Scientist: The target is a helix-turn-helix transcriptional regulator from Salinigranum.

Target sequence: MSTLDEYLRLLANVQRRRILQALADGGSVTVHDDDPTRHARLYHVHLPKLAAADLVDWDPVGGVAVPGPAFDDIVPLLDAIDQLSDES

Starting nanobody, numbered sequentially along the chain: QVQLVESGGGLVQAGGSLRLSCAASRSTISRYTMGWYRQAPGKQRELVADITTGGSTNYADSVKGRFTIARDNAKNTAYLQMNSLKPEDTAVYYCNALYSEGFTAELWGQGTQVTVSS

Modelled complex:
């Protein structure tokens, strides 16, 4: 199973794509959401999945994520997805 | 990383007009609410106008009817058209990009000076 397959599975979720896109744009994100269901999914599902793949460094105490050691590997896929989204 | 670069500021007489531009160095302002803030010397930074991803606009009361915010996602640029300028509009104007769906991510420009002489 290739690393590309793992990245494509991670990118199949819109919230994970938005996190990664925001990190590429500005270098950090802060998880702070009044919607408790969305907050719990970001906090307990999406950011941990990205951290396990080394795509983000996730600090759950501060609620802050920054790019992880493997982040640069996913940038070309993010750029390709942005090109497709610009067509729609 | 994306850079927001403001332009179009300068010196103008009261009653005049300026158009500010905010260009992103890469694509993707389409995901952000774009905004203009201003800060006069000795005052706090204040929101002037913003425009959502869907095109809904919001204006400070002090600028309603005189300023218009717009976005052009294809050019990756936001604009602030400032008409009927007053000396009270004198400030540094900052471009802002905000994402806030589930998490917050925010970008700021370096600012452009607008000076309105009487």

Colleague: All structures and outcomes here are computed predictions, with no laboratory measurement of binding.

Scientist: What happens with T28W and Y32W in the binder's CDR1, plus T104I in CDR3?

Colleague: The predicted effect is strongly negative. In the starting binder, Tyr32 hydrogen-bonds to and rests against target Asp25, Thr104 pairs its backbone with target Thr30, and Thr28 has no stable contact. The variant cannot be placed reliably, so no single swap can be blamed.

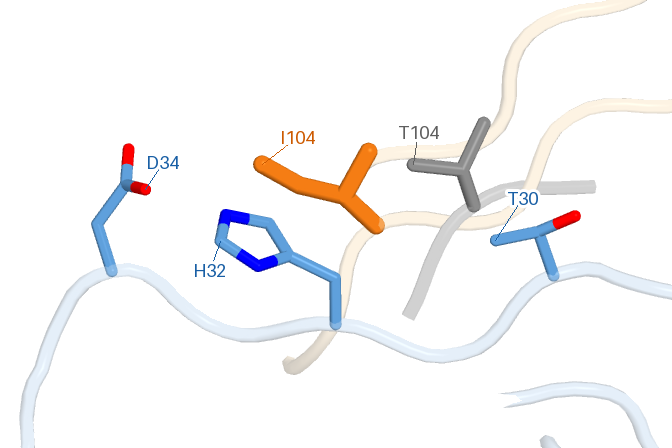
T104I is shown near target Thr30, His32 and Asp34, with the old side chain gray, the new one orange and target residues blue. Dashes in these pictures mark polar contacts in a single prediction; only those that persist from model to model count as bonds in the text.

Scientist: How about Y99Q, G102P and T104R, all in CDR3?

Colleague: Again the predicted effect is strongly negative, with no dependable binding mode. Binder Tyr99 originally lies against target Arg18, while Gly102 and Thr104 make backbone hydrogen bonds to target Asp33 and Thr30. Proline restricts the backbone and lacks an amide hydrogen, which might disrupt this arrangement, though the other swaps could contribute.

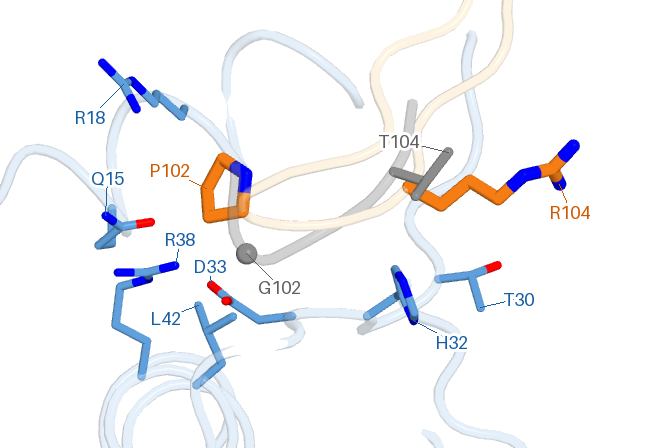
G102P and T104R are shown with target Arg18, Thr30, His32 and Asp33.

Scientist: And Y99K with F103L in the same loop?

Colleague: That pair has a large negative predicted effect. The binder's original Phe103 nestles among target Arg18, Ile19, Ala22, Val29 and Val31. Leucine offers less surface, and lysine at 99 could repel target Arg18, but the modelled complex is too uncertain to test either idea.

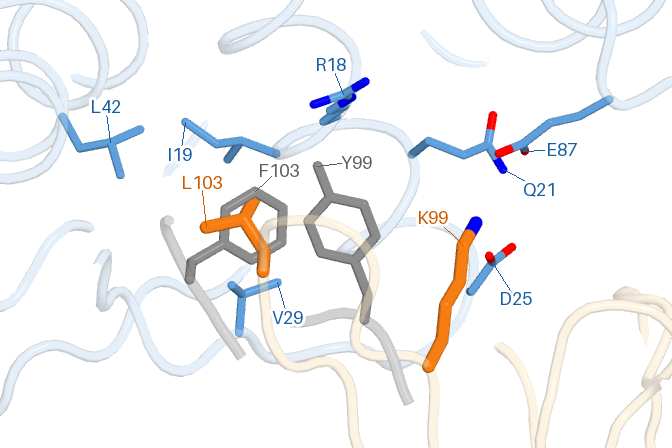
F103L and Y99K are shown with target Arg18, Ile19 and Val29.

Scientist: What does S30F do in CDR1?

Colleague: Its predicted effect is positive. Binder Ser30 has no lasting contact, whereas phenylalanine reaches Ser85 and Asp86 on the target's C-terminal helix. Binder Ser27 also gains a hydrogen bond to that Asp86, although binder Arg31 leaves target Arg18. The larger side chain probably helps by extending the interface, and this design becomes the parent sequence.

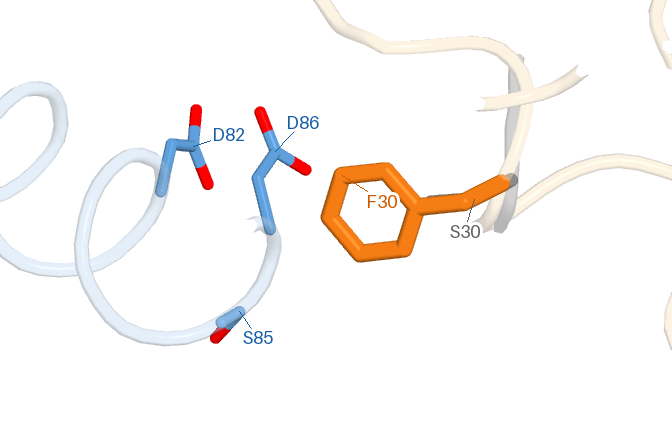
S30F is shown beside target Asp82, Ser85 and Asp86.

Scientist: What about G102W in CDR3?

Colleague: The predicted effect is positive, and the swap is kept. In the parent sequence, Gly102 offers only a backbone hydrogen bond, now to target His32. Tryptophan instead spreads across target Gln15, Arg38, Arg41 and Leu42. That added surface seems to outweigh losing binder Glu101's salt bridge to target Arg38 and binder Phe30's contact with target Ser85.

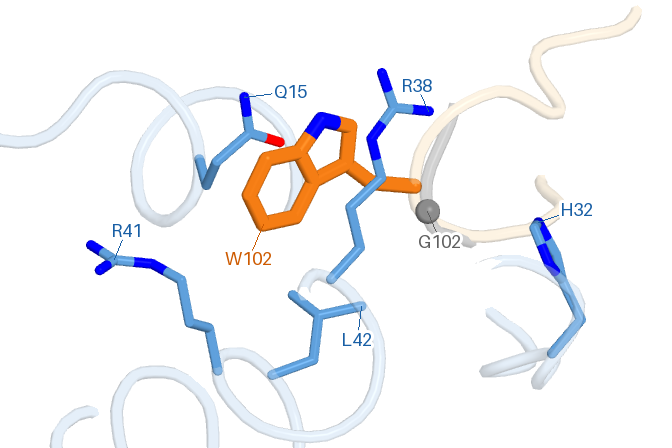
G102W is shown among target Gln15, His32, Arg38, Arg41 and Leu42.

Scientist: How does F103L fare by itself?

Colleague: It has a strongly negative predicted effect. Leucine retains target Ile19 and Val29 but loses phenylalanine's contacts with Arg18 and Ala22. Binder Trp102 shifts from target Arg38 and Arg41 toward Arg18, Ile19 and His32, and binder Ser100 loses a hydrogen bond to that His32. In this version of the loop, leucine may fill the site too poorly.

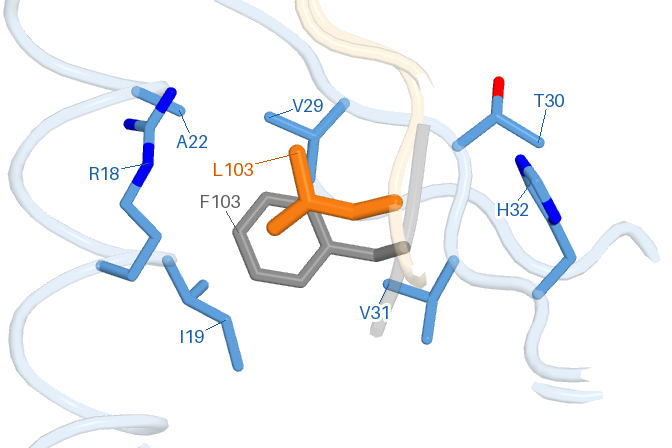
F103L is shown with target Arg18, Ile19, Ala22 and Val29.

Scientist: Suppose T28I in CDR1 comes with Y99I in CDR3.

Colleague: Together their predicted effect is positive, so both enter the parent sequence. Binder Ile28 settles against target Asp25, which threonine only grazes, while Ile99 largely gives up tyrosine's contact with target Arg18. Binder Glu101 now forms a salt bridge with that arginine, and Trp102 trades target Arg38 for Ile19 and backbone pairing with His32. Either swap could be responsible.

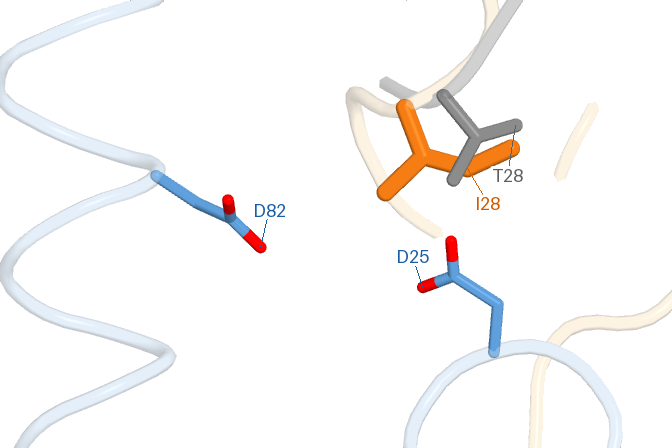
T28I is shown near target Asp25 and Asp82.

Scientist: What comes of F103R?

Colleague: The predicted effect is negative by a wide margin, and no credible placement emerges. Binder Phe103 sits against target Arg18, Ala22, Val29 and Val31. A positive charge probably suits neither those nonpolar side chains nor the neighboring arginine.

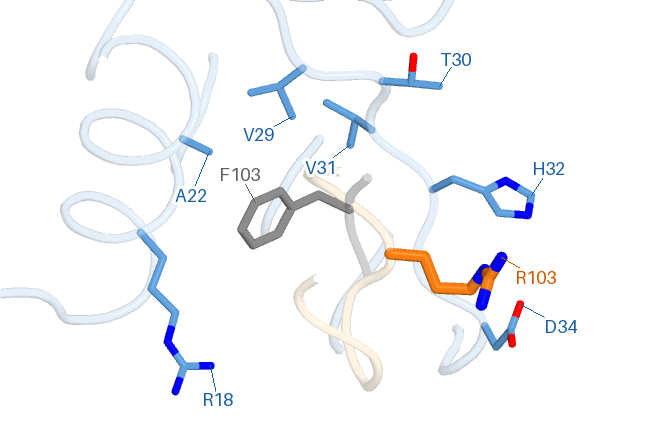
F103R is shown with target Arg18, Ala22, Val29 and Val31.

Scientist: What if F30S, I99Y and W102G restore those starting residues?

Colleague: The predicted effect is negative. Binder position 30 loses target Ser85, and position 102 loses target Gln15, Ile19, Asp33 and Leu42, keeping only its backbone bond to His32. Position 99 just brushes target Arg18 either way, and binder Glu101's salt bridge there disappears. Lost aromatic surface is a plausible cause, though this trial cannot separate the swaps.

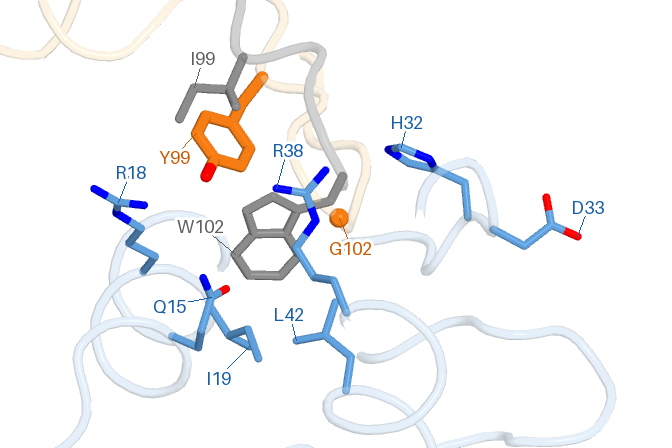
W102G and I99Y are shown with target Gln15, Arg18, Ile19, His32 and Leu42.

Scientist: And Y32H in CDR1 with W102T in CDR3?

Colleague: They give a large negative predicted effect, leaving the binder's position unresolved. Histidine may not reproduce binder Tyr32's hydrogen bond to target Asp25, and threonine is probably too small to span target Gln15, Ile19 and Leu42 as tryptophan does. Either loss might matter.

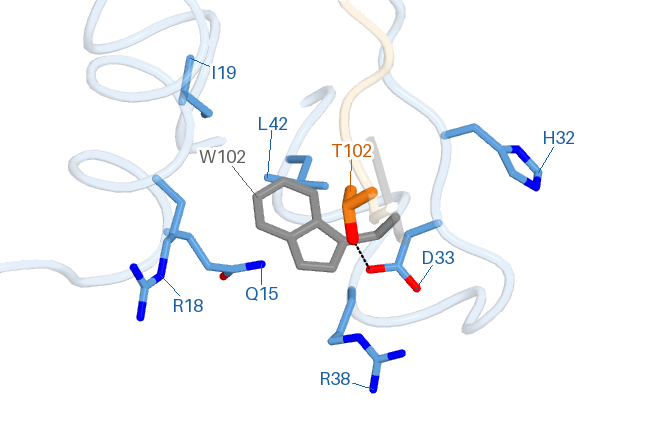
W102T is shown with target Gln15, Ile19, Asp33 and Leu42.

Scientist: How about G54S in CDR2, with S100N and F103L in CDR3?

Colleague: The predicted effect is positive, and all three join the parent sequence. Binder positions 54 and 100 make no persistent target contact before or after. Leu103 keeps target Arg18 and Val29, gains Ile19, and gives up Ala22 and Val31. Binder Trp102 also reaches target Arg18, while Thr104 loses a hydrogen bond to target His32.

Scientist: Why does leucine behave differently here?

Colleague: The contacts don't settle that. Ile28 and Ile99 are now present in the binder, along with Ser54 and Asn100, so leucine's fit may depend on the surrounding sequence.

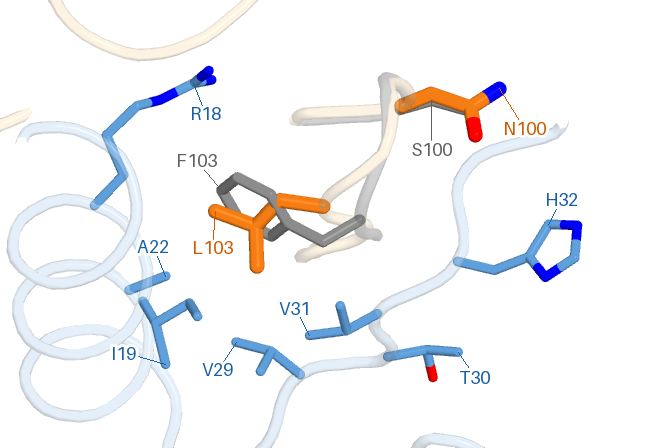
F103L and S100N are shown with target Arg18, Ile19, Val29 and His32.

Scientist: What does L107S do at the end of CDR3?

Colleague: Its predicted effect is negative. Binder Leu107 leans on target Asp25, whereas serine only skims Asp25 and Gly26. The small polar side chain probably leaves this helix end less well covered.

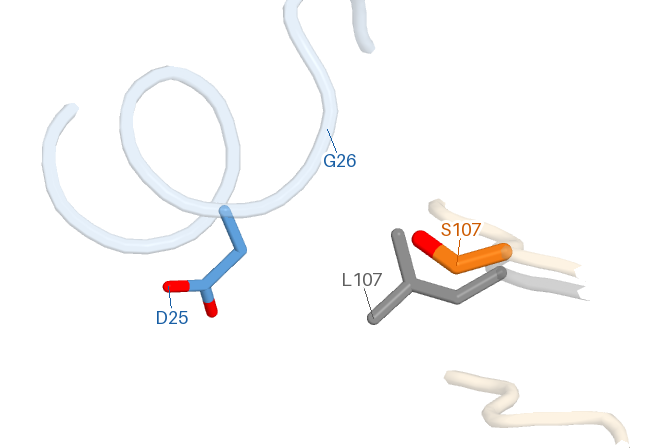
L107S is shown beside target Asp25 and Gly26.

Scientist: And F30S, L103F and T104Y together?

Colleague: That combination is negative in its predicted effect. Binder position 30 loses target Ser85, position 103 exchanges target Ile19 for Ala22, and Tyr104 preserves threonine's backbone pairing with target Thr30. Binder Arg26 also loses its salt bridge to target Asp82. A looser hold on the target's C-terminal helix could explain it, but no swap is isolated.

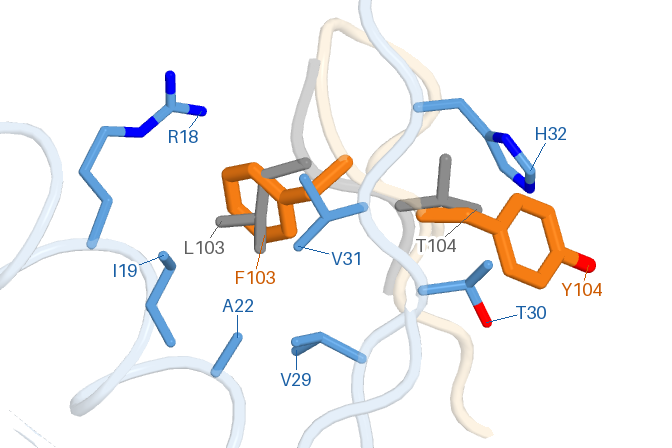
L103F and T104Y are shown with target Ile19, Ala22, Val29 and Thr30.

Scientist: What happens with W102G alone?

Colleague: The predicted effect is strongly negative. Glycine keeps the backbone bond to target His32 but loses tryptophan's contacts with Gln15, Arg18, Ile19, Asp33 and Leu42. Binder Glu101's salt bridge to target Arg18 gives way to a backbone hydrogen bond, and binder Arg26 loses its bridge to target Asp25. This suggests that the broad ring supplies something backbone pairing cannot.

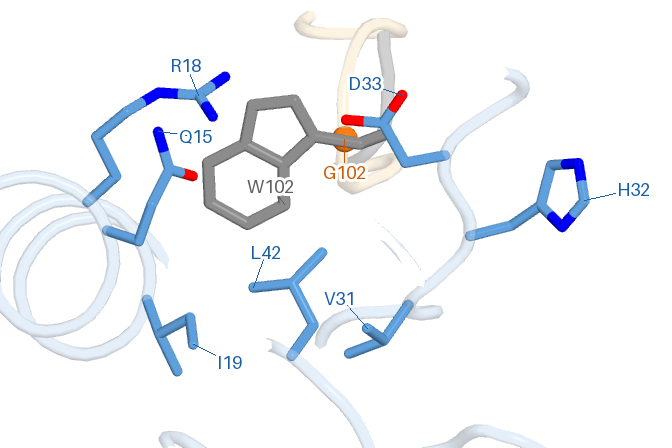
W102G is shown with target Gln15, Arg18, Ile19, His32, Asp33 and Leu42.

Scientist: What about Y32T in CDR1?

Colleague: A large negative effect is predicted, with no trustworthy arrangement of the complex. Binder Tyr32 supplies both a ring and a hydrogen bond against target Asp25. Threonine has a hydroxyl too, but probably lacks the reach. Since this swap stands alone, it points directly to the tyrosine's importance.

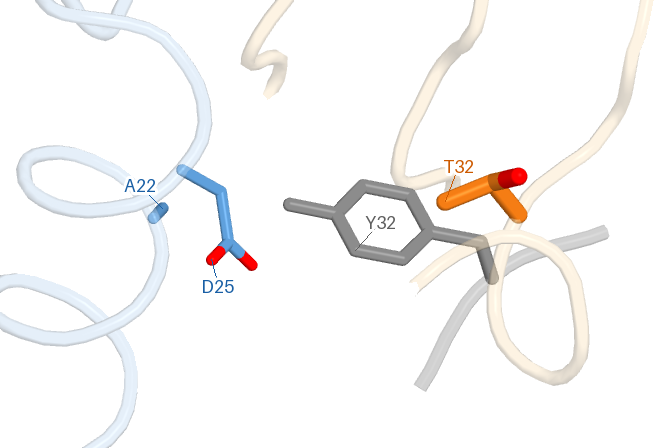
Y32T is shown near target Ala22 and Asp25.

Scientist: How does L107T fare?

Colleague: The predicted effect is negative. Threonine loses binder Leu107's contact with target Asp25 and only brushes Gly26. Like serine, it may be too short or too polar for this spot.

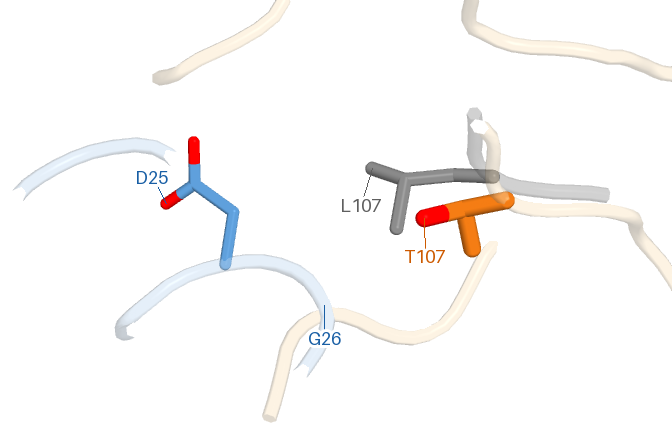
L107T is shown beside target Asp25 and Gly26.

Scientist: And R26K in CDR1?

Colleague: Its predicted effect is neutral, so the parent sequence keeps arginine. Binder Arg26 forms salt bridges with target Asp25, Asp79 and Asp82, and hydrogen-bonds to the backbone of target Ala24. Lysine retains only the Asp79 bridge. A positive charge near this acidic patch may be enough, without arginine's whole network.

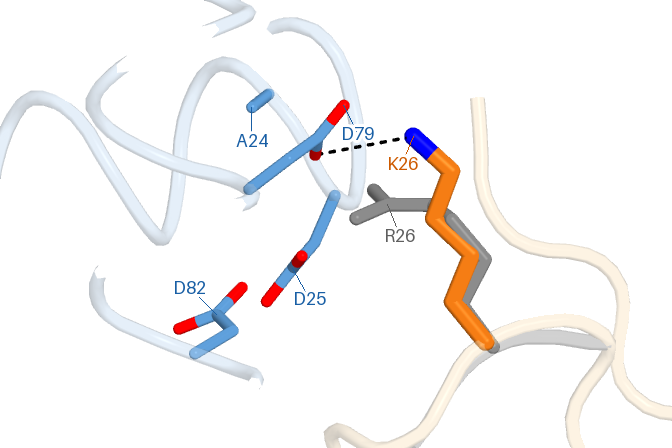
R26K is shown with target Ala24, Asp25, Asp79 and Asp82.

Scientist: What does F30I do?

Colleague: The predicted effect is essentially nil, and phenylalanine stays. Isoleucine loses binder Phe30's contact with target Ser85, and binder Arg26 loses its bridge to target Asp25. The contacts don't explain why this is tolerated. The earlier gain over serine may reflect hydrophobic bulk more than a specific contact with that helix.

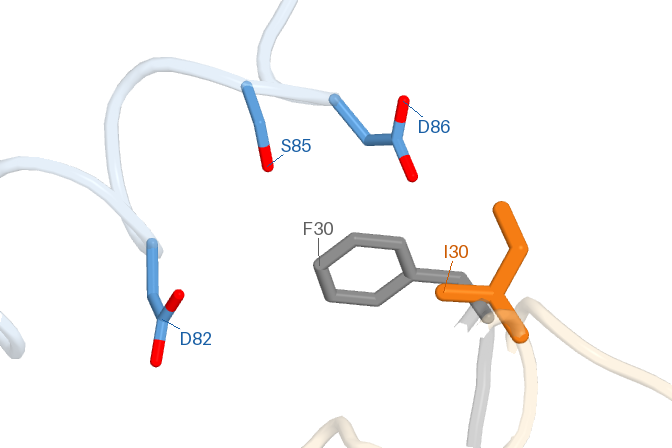
F30I is shown near target Asp82, Ser85 and Asp86.

Scientist: And L107Y?

Colleague: For that swap the predicted effect is negative. Tyrosine lies against target Gly26 instead of Asp25, and binder Gln1 gains a hydrogen bond to that glycine's backbone. Smaller and larger replacements alike lose leucine's close contact with target Asp25, suggesting that shape matters more than size.

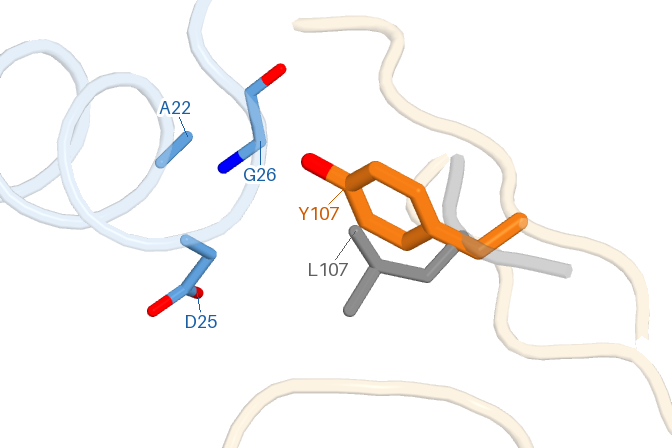
L107Y is shown with target Ala22, Asp25 and Gly26.

Scientist: Which design comes out best overall?

Colleague: The one carrying T28I, S30F, G54S, Y99I, S100N, G102W and F103L. Its predicted binding is far better than the starting design's, and its interface is modelled with confidence.

Final sequence: QVQLVESGGGLVQAGGSLRLSCAASRSIIFRYTMGWYRQAPGKQRELVADITTSGSTNYADSVKGRFTIARDNAKNTAYLQMNSLKPEDTAVYYCNALINEWLTAELWGQGTQVTVSS

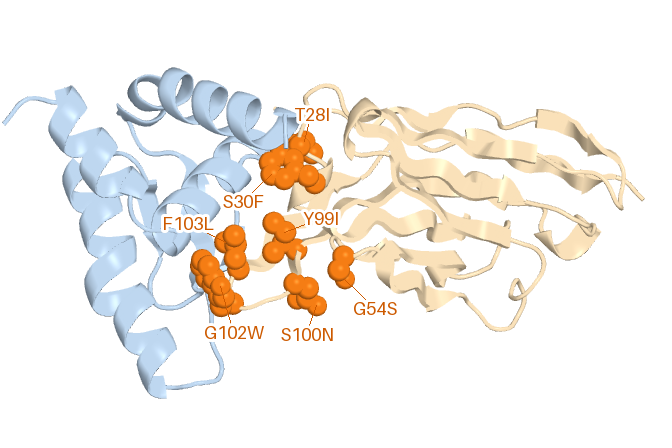
The whole final complex is shown with the target pale blue, the binder pale orange and side chains that differ from the start as orange spheres.

Scientist: So what does this target want from a binder?

Colleague: The predictions favor a binder that surrounds target Asp25, with tyrosine at 32 to hydrogen-bond to it and leucine at 107 to lie against it. Ile28 joins them, though its benefit appears only together with Y99I. Binder Arg26 and Arg31 complement the acidic patch of target Asp25, Asp79 and Asp82, with lysine also acceptable at 26. Position 30 does about equally well with phenylalanine or isoleucine.

In CDR3, they favor tryptophan at 102, spanning target Gln15, Arg18, Ile19 and Leu42, and a nonpolar residue at 103 against target Ile19 and Val29. Whether leucine can replace phenylalanine there appears to depend on the rest of the sequence. The best design also pairs the backbones of binder positions 102 and 104 with target His32 and Thr30, and sets binder Glu101 against target Arg18.

They disfavor replacing binder Tyr32, shrinking Trp102, putting arginine at 103, or exchanging Leu107 for serine, threonine or tyrosine.